# Side-chain substitutions in a minibinder against IrtA

The target is the iron import ATP-binding/permease protein IrtA from Actinomyces, possibly a single domain of it. The site combines a largely hydrophobic helix near the N-terminus with strands, arginine-bearing loops and a second helix.

Target sequence: MGRGFQGAVLKMLRAPEHELAIIKAREAPPYTELTVQCPSLLGPGTNLPPTSWVRMWIPEGGREHQRAYTLTCLDREAATAQILVLHHDPAGPASRWALRAEPGSSVSVQLLGGTSYRTPADGDRMLLVGDLASAPAIAEAVEAAPPGCTVEVVMLAHADDWLPRASRPHRMSLVDPEAAEAVVLEEVDGAIGATARGGAPDWTWVALEMRLNRAVRRHLVSSGLERRSIQHQAYWVRGRAMGTTSSASSPR

Starting binder, 68 residues: MTLEELDKKLEEFVSKHVGISQEEIKKISKEIIKILKEFSKSNEEIVEYYTFEFASILGDIFVDVLEE

Here is the predicted structure of the unmutated complex.
Amino acid sequence: MGRGFQGAVLKMLRAPEHELAIIKAREAPPYTELTVQCPSLLGPGTNLPPTSWVRMWIPEGGREHQRAYTLTCLDREAATAQILVLHHDPAGPASRWALRAEPGSSVSVQLLGGTSYRTPADGDRMLLVGDLASAPAIAEAVEAAPPGCTVEVVMLAHADDWLPRASRPHRMSLVDPEAAEAVVLEEVDGAIGATARGGAPDWTWVALEMRLNRAVRRHLVSSGLERRSIQHQAYWVRGRAMGTTSSASSPR
Amino acid sequence: MTLEELDKKLEEFVSKHVGISQEEIKKISKEIIKILKEFSKSNEEIVEYYTFEFASILGDIFVDVLEE
């Protein structure tokens, strides 16, 4: 059973492979929350800044499907973390696997770098833009923000969606997940106004569906932000245009 | 070229390389981009997906090459 081109790329880069032991699985709709343990990955000494993720290999149908998931609530002493597996309709391999996950089982993962996350400077004006797929990463970034930072979040979610918590003070603006691109860009403009006192945000993170992610990034550049100030990562791809597999729902 | 053929071509190309350096990532990124551009005329959405997938894996070096 092959891992396809994604496996070949990770092998080319010699990405380390680890086994996550499932300690606990809990329903937290729209997610399944997994508590995992892995001394080799999650123990002291491994560099895992906020927003770090692993690439999980999900066996189904005689092959392995790769899905990326954010490591949250990292406890280096216990070598544990949580992974929030977002469910969607129609369900994909990772969603089906997570619903069946039991304590005592395991799953193979590979670590390959992080996102382009840079630690904010104290006092930075931070803008984060995300959705339910990236909400775990956004919560980690907000929680880790230096105390002098101002934090604005634009979140594509419904008002009654459960979201991972960050105890760090921040402002969150909700946008309908099905809103037109122009509406999302208007909300981003509003949040820029809230962070910028005569200038652009100092630290920006964009983590959305592939096409919307690109649109927001281009909009930020058009608004005067330098490309280097925009950390961005597409977290998934909408729809069926991407071919014969479930790659269209590749969370990060 | 079909999606299956693109996937196989990318896998075969990448499989020739194991344990590469930072400078080799740049060279390989240029070749990946050439493969994707050859395909892009008829399947832009699919090519965009693979472009983001490689950017997510190969990082800033891939993005720098793409923007050249």

All structures and outcomes here come from computation, and none has been checked by experiment. Each design applies its substitutions to the running best, initially the starting binder.

## Leu3Glu + Phe54Leu

How does the binder fare with Leu3Glu in helix 1 and Phe54Leu in helix 3?

Prediction: It ranks far higher and becomes the running best. Leu3 has no stable partner, whereas Glu3 forms a salt bridge with target Arg240 and a hydrogen bond to Ser246. Leu54 keeps target Phe5 but loses Val9, while binder Asp7 and Leu10 also engage that phenylalanine. Neither substitution can be credited alone.

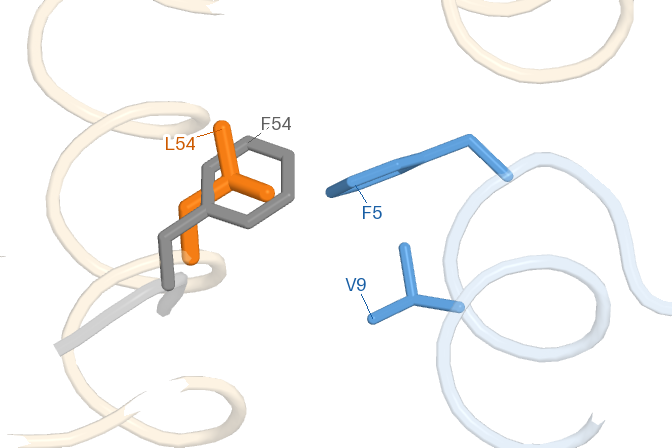
Phe54Leu, with the old side chain gray, the new one orange, and target Phe5 and Val9 blue. Only one of the repeated predictions is pictured each time, with dashes for its possible hydrogen bonds; the discussion ignores those that don't recur across predictions.

## Val14Ala

What does Val14Ala do in helix 1?

Prediction: It ranks lower, so valine stays. Alanine still touches target Ala8 and Val9 but no longer reaches Met12, probably leaving this hydrophobic patch less well covered.

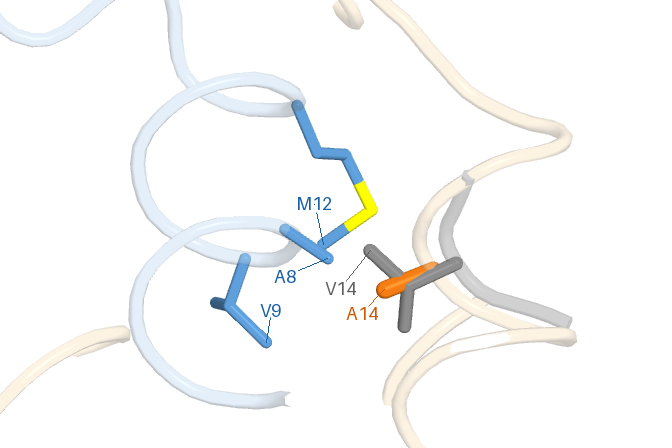
Val14Ala beside target Ala8, Val9 and Met12.

## Gly19Glu

How does Gly19Glu, in the loop after helix 1, compare?

Prediction: It underperforms in silico and is dropped. The backbone hydrogen bond to target Met12 survives, and glutamate adds a salt bridge to Arg14. These contacts do not explain the loss; the loop may need glycine's flexibility.

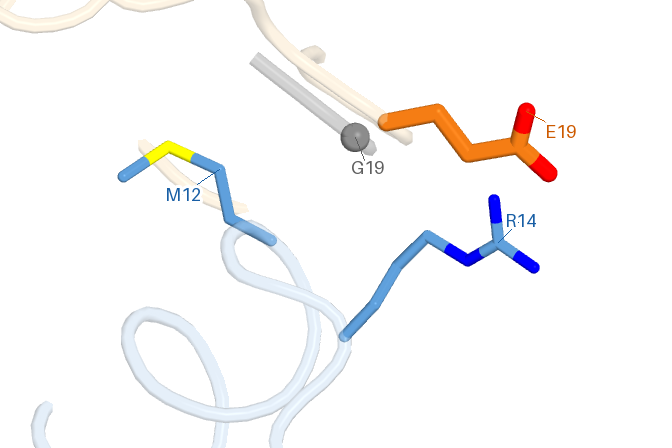
Gly19Glu with target Met12 and Arg14.

## Ile20Val

What follows from Ile20Val in the same loop?

Prediction: A gain, which is carried forward. Valine keeps target Met12 and gives up Leu13, while binder Val14 picks up target Phe5. A smaller side chain here may let the neighboring helix settle better.

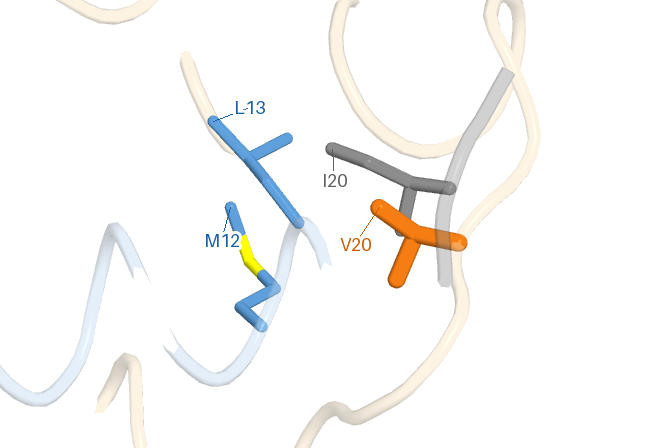
Ile20Val with target Met12 and Leu13.

## Tyr49Phe + Leu54Phe

Where does Tyr49Phe + Leu54Phe, both in helix 3, rank?

Prediction: About level with the running best, which stands. Phe49 retains the tyrosine's contacts with target Val237 and Arg240. Phe54 regains target Val9, but binder Asp7, Leu10 and Val14 lose contacts with target Phe5, so the changes may cancel.

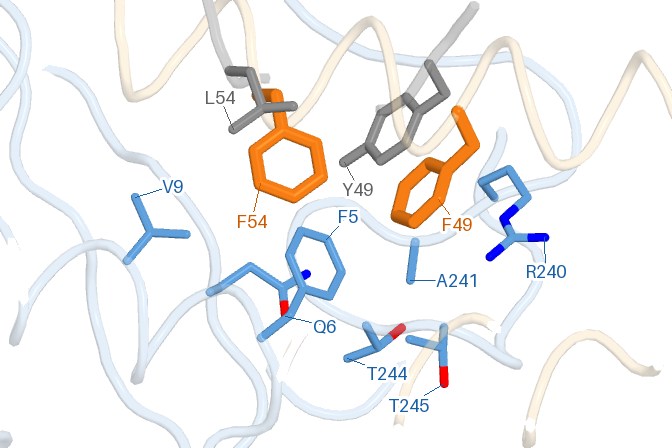
Tyr49Phe + Leu54Phe among target residues including Phe5, Val9 and Arg240.

## Val20Leu + Ile25Lys

What happens with Val20Leu in the loop and Ile25Lys in helix 2?

Prediction: The design ranks far lower and is set aside. The two positions still touch target Met12 and Leu13, respectively, so the contacts reveal little. A charge beside leucine, extra bulk in the loop, or both could be responsible.

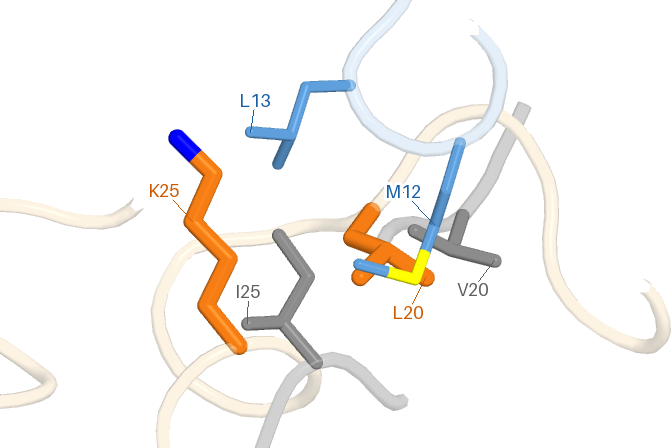
Val20Leu + Ile25Lys beside target Met12 and Leu13.

## Glu3Ile + Glu48Trp

How do Glu3Ile in helix 1 and Glu48Trp in helix 3 perform together?

Prediction: They underperform in silico, and both glutamates stay. Glu3 only grazes target Arg240 in the running best, and Ile3 has no lasting contact. Trp48 lies against target Met210 and Arg214 but cannot keep the salt bridge to the latter, one plausible cost.

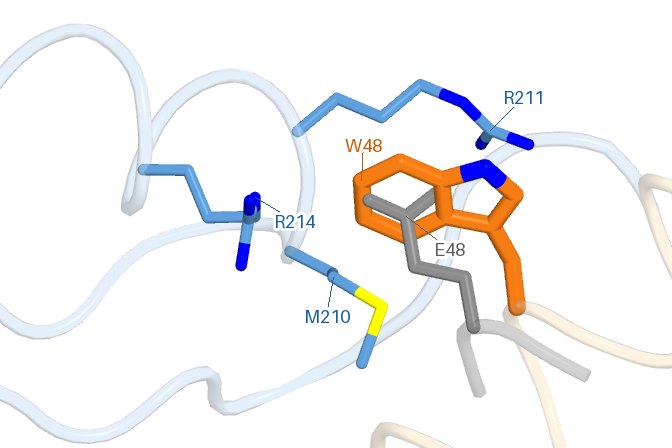
Glu48Trp with target Met210, Arg211 and Arg214.

## Leu58Ile

What is the effect of Leu58Ile in helix 3?

Prediction: The ranking is essentially unchanged, and leucine stays. Isoleucine holds target Val9 but loses Leu13, suggesting that this particular contact is dispensable.

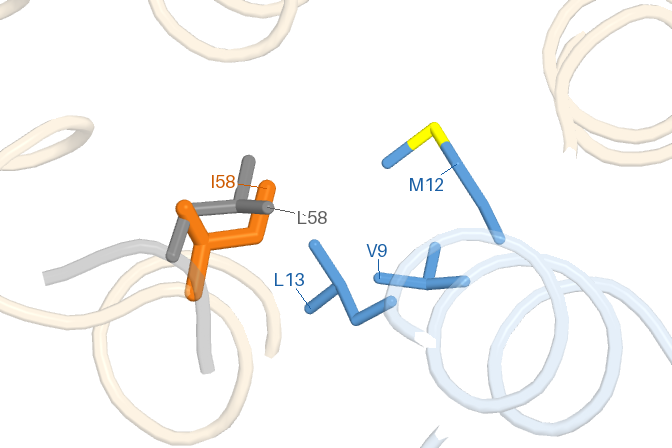
Leu58Ile near target Val9, Met12 and Leu13.

## Leu54His

How does Leu54His fare in helix 3?

Prediction: It ranks lower and is not kept. Histidine touches target Val9 as well as Phe5, but the binder shifts and its Tyr49 leaves target Val237. A polar ring probably suits this hydrophobic patch less well than leucine or phenylalanine.

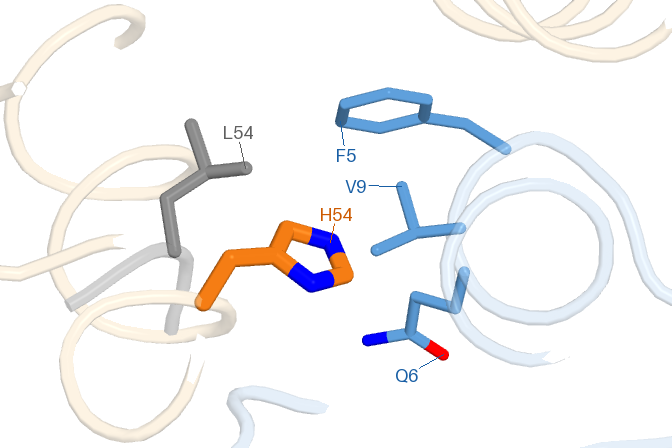
Leu54His with target Phe5, Gln6 and Val9.

## Val20Tyr

What does Val20Tyr bring to the loop?

Prediction: A large loss, so valine remains. Tyrosine abandons target Met12 for Leu13 and Arg14. Given that valine also outranks isoleucine, this position appears to favor a compact side chain.

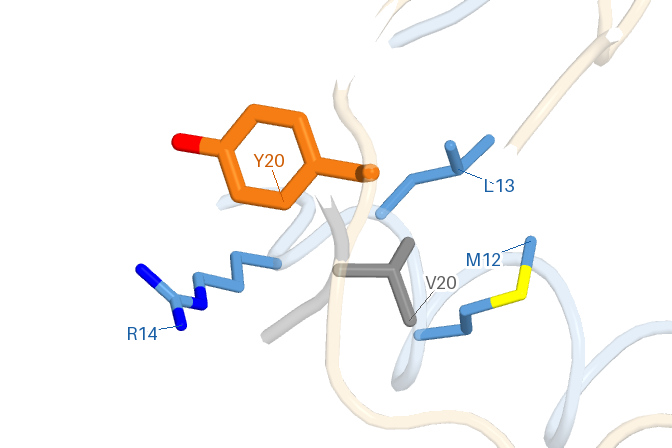
Val20Tyr beside target Met12, Leu13 and Arg14.

## Leu54His + Glu67Arg

What if Leu54His is paired with Glu67Arg in helix 4?

Prediction: The pair ranks lower than the running best, which holds. His54 touches target Phe5 and Gln6 as the binder shifts, costing contacts at binder Tyr49, Glu53 and Ile57. Arg67 loses the glutamate's faint contact with target Arg227. The result resembles Leu54His alone, leaving arginine's role unclear.

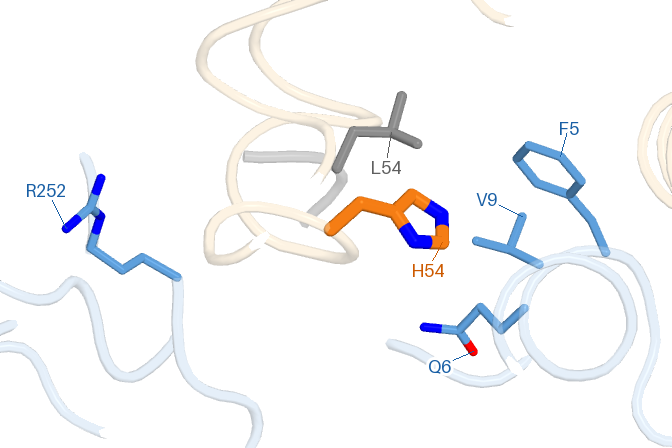
Leu54His with target Phe5, Gln6, Val9 and Arg252.

## Ile25Ala + Glu45Asp

How does Ile25Ala in helix 2 combine with Glu45Asp in helix 3?

Prediction: The design underperforms heavily in silico and is discarded. In the running best, Ile25 rests on target Leu13 and Glu45 pairs with target Arg211. The variant cannot be placed reliably on the target, so its contacts are unknown.

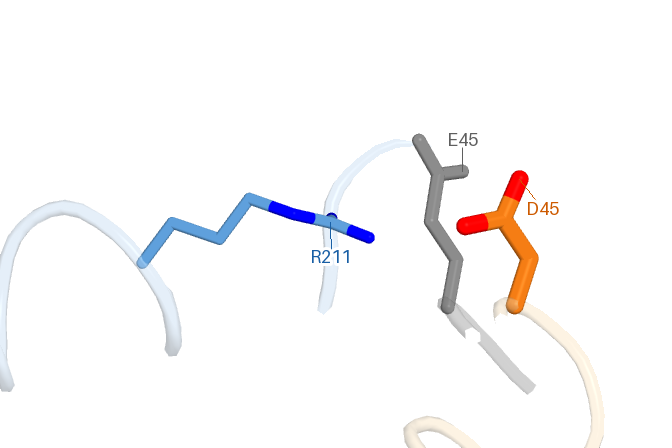
Glu45Asp with target Arg211.

## Leu10Phe + Glu45Trp

What comes of Leu10Phe in helix 1 with Glu45Trp in helix 3?

Prediction: A large loss, and neither is kept. Trp45 trades the salt bridge with target Arg211 for packing against Val237, Gly239 and Arg240. Phe10 stays on target Phe5, but binder Asp7 loses its hydrogen bond there. Either lost polar interaction could matter.

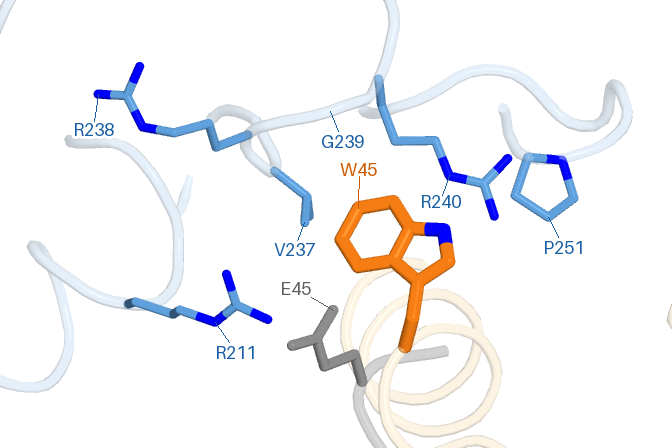
Glu45Trp among target residues including Arg211, Val237, Gly239 and Arg240.

## Glu45Asp

Where does Glu45Asp rank by itself?

Prediction: About the same, so the running best is unchanged. The shorter acid still pairs with target Arg211. This points to Ile25Ala as the likely cause of the earlier pair's loss, perhaps through reduced packing on target Leu13.

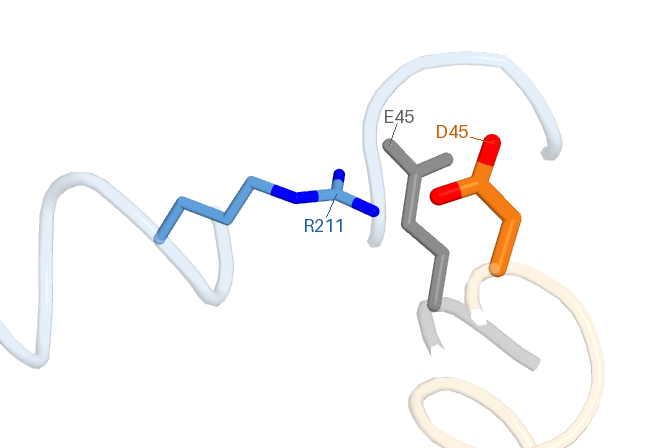
Glu45Asp beside target Arg211.

## Tyr49Gln

How does Tyr49Gln in helix 3 compare?

Prediction: It outperforms the running best in silico and replaces it. Tyrosine lies against target Val237 and Arg240, whereas glutamine only brushes Val237. Binder Phe52 gains target Trp236, and binder Glu45 bonds to the target's Arg240 backbone, although binder Glu48 loses its bridge to target Arg214. Removing the ring may give its neighbors room.

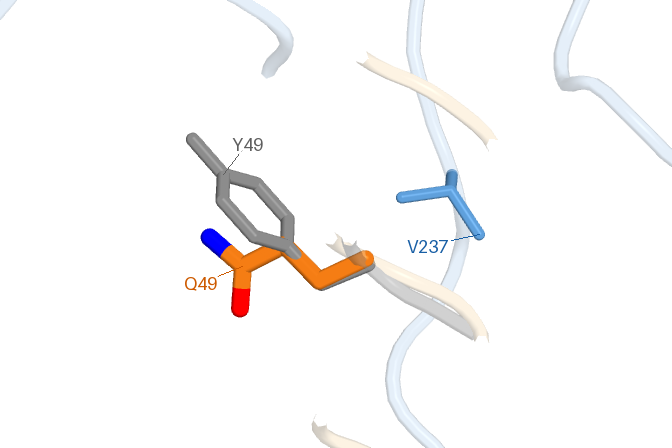
Tyr49Gln near target Val237, with the old binder superimposed on the new pose.

## Asp7Phe

What does Asp7Phe do in helix 1?

Prediction: It ranks far lower, and aspartate stays. Asp7 touches target Phe5 and hydrogen-bonds to its backbone. A phenylalanine side chain cannot make that bond, a likely cost, though the modelled complex is too uncertain to show new contacts.

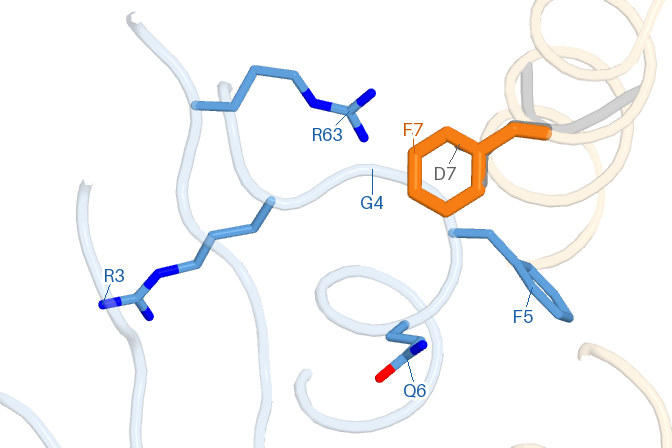
Asp7Phe superimposed on the earlier design's pose, near target residues including Gly4, Phe5 and Gln6.

## Glu11Trp + Gly19Tyr

How do Glu11Trp in helix 1 and Gly19Tyr in the loop fare?

Prediction: They bring a loss and are dropped. Trp11 keeps the contacts with target Gly4 and Phe5. Tyr19 reaches target Arg14 but loses the backbone hydrogen bond to Met12. This fits a preference for glycine, although tryptophan may contribute.

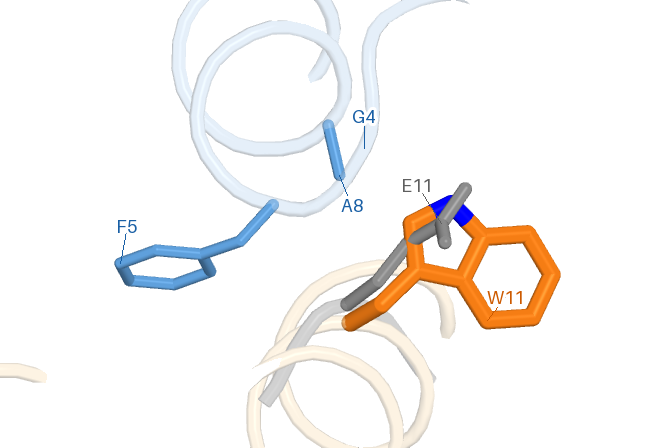
Glu11Trp with target Gly4, Phe5 and Ala8.

## Glu45Tyr + Glu53Tyr

What happens with Glu45Tyr + Glu53Tyr in helix 3?

Prediction: The design ranks higher, and both are kept. Tyr45 packs against target Gly239 and Arg240, losing the glutamate's hydrogen bond to the backbone. Tyr53 gives up a salt bridge with target Arg55, but reaches Val9 and hydrogen-bonds to Gln66 and the Gln6 backbone. Its ring and hydroxyl seem suited to this mixed surface, though the two substitutions' contributions cannot be separated.

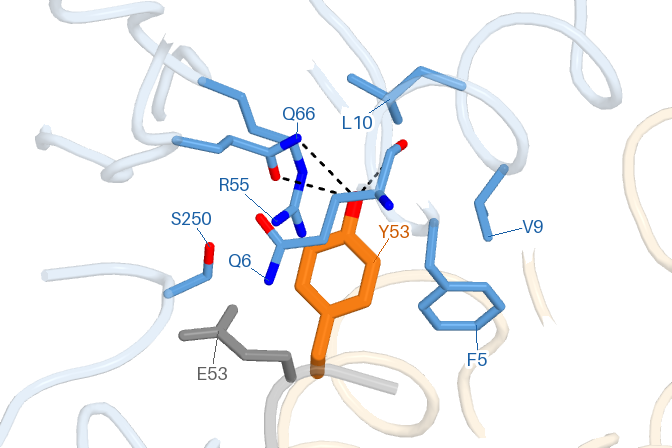
Glu53Tyr among target residues including Gln6, Val9, Arg55 and Gln66.

## The overall best design

The best design carries Leu3Glu + Ile20Val + Glu45Tyr + Tyr49Gln + Glu53Tyr + Phe54Leu. It ranks far higher than the start, and its interface is predicted with confidence.

Final sequence: MTEEELDKKLEEFVSKHVGVSQEEIKKISKEIIKILKEFSKSNEYIVEQYTFYLASILGDIFVDVLEE

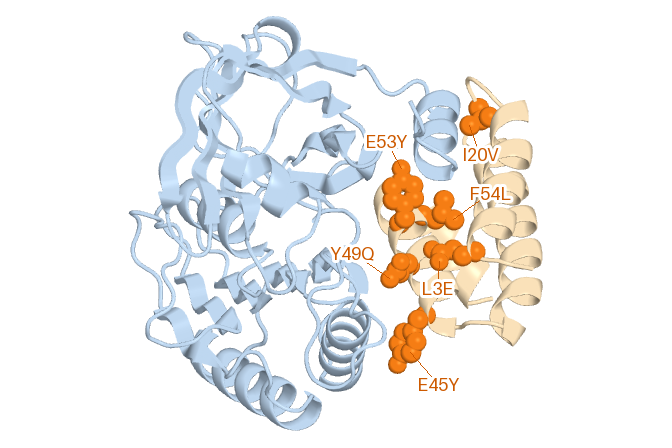
The final complex, with the target pale blue, the binder pale orange and side chains that differ from the start as orange spheres.

## What IrtA wants from a binder

The predictions favor hydrophobic cover for target Phe5, Val9, Met12 and Leu13, supplied by binder residues including Leu10, Val14, Ile25, Leu54 and Ile57. In the binder's loop they favor glycine at 19 and a compact valine at 20. Binder Asp7 and Gly19 add hydrogen bonds to the target backbone.

Along helix 3, aromatic Phe52 covers target Met210 and residues 234 to 237, while acidic Glu48 pairs with a target arginine. The predictions prefer glutamine to tyrosine at binder position 49, and favor tyrosines at 45 and 53 as a pair. Glu3 likewise gains only as part of a pair, and has no steady contact in the final complex.

They disfavor alanine at binder position 14, an aromatic ring at 7 or 20, histidine at 54 and, probably, a small or charged residue at 25.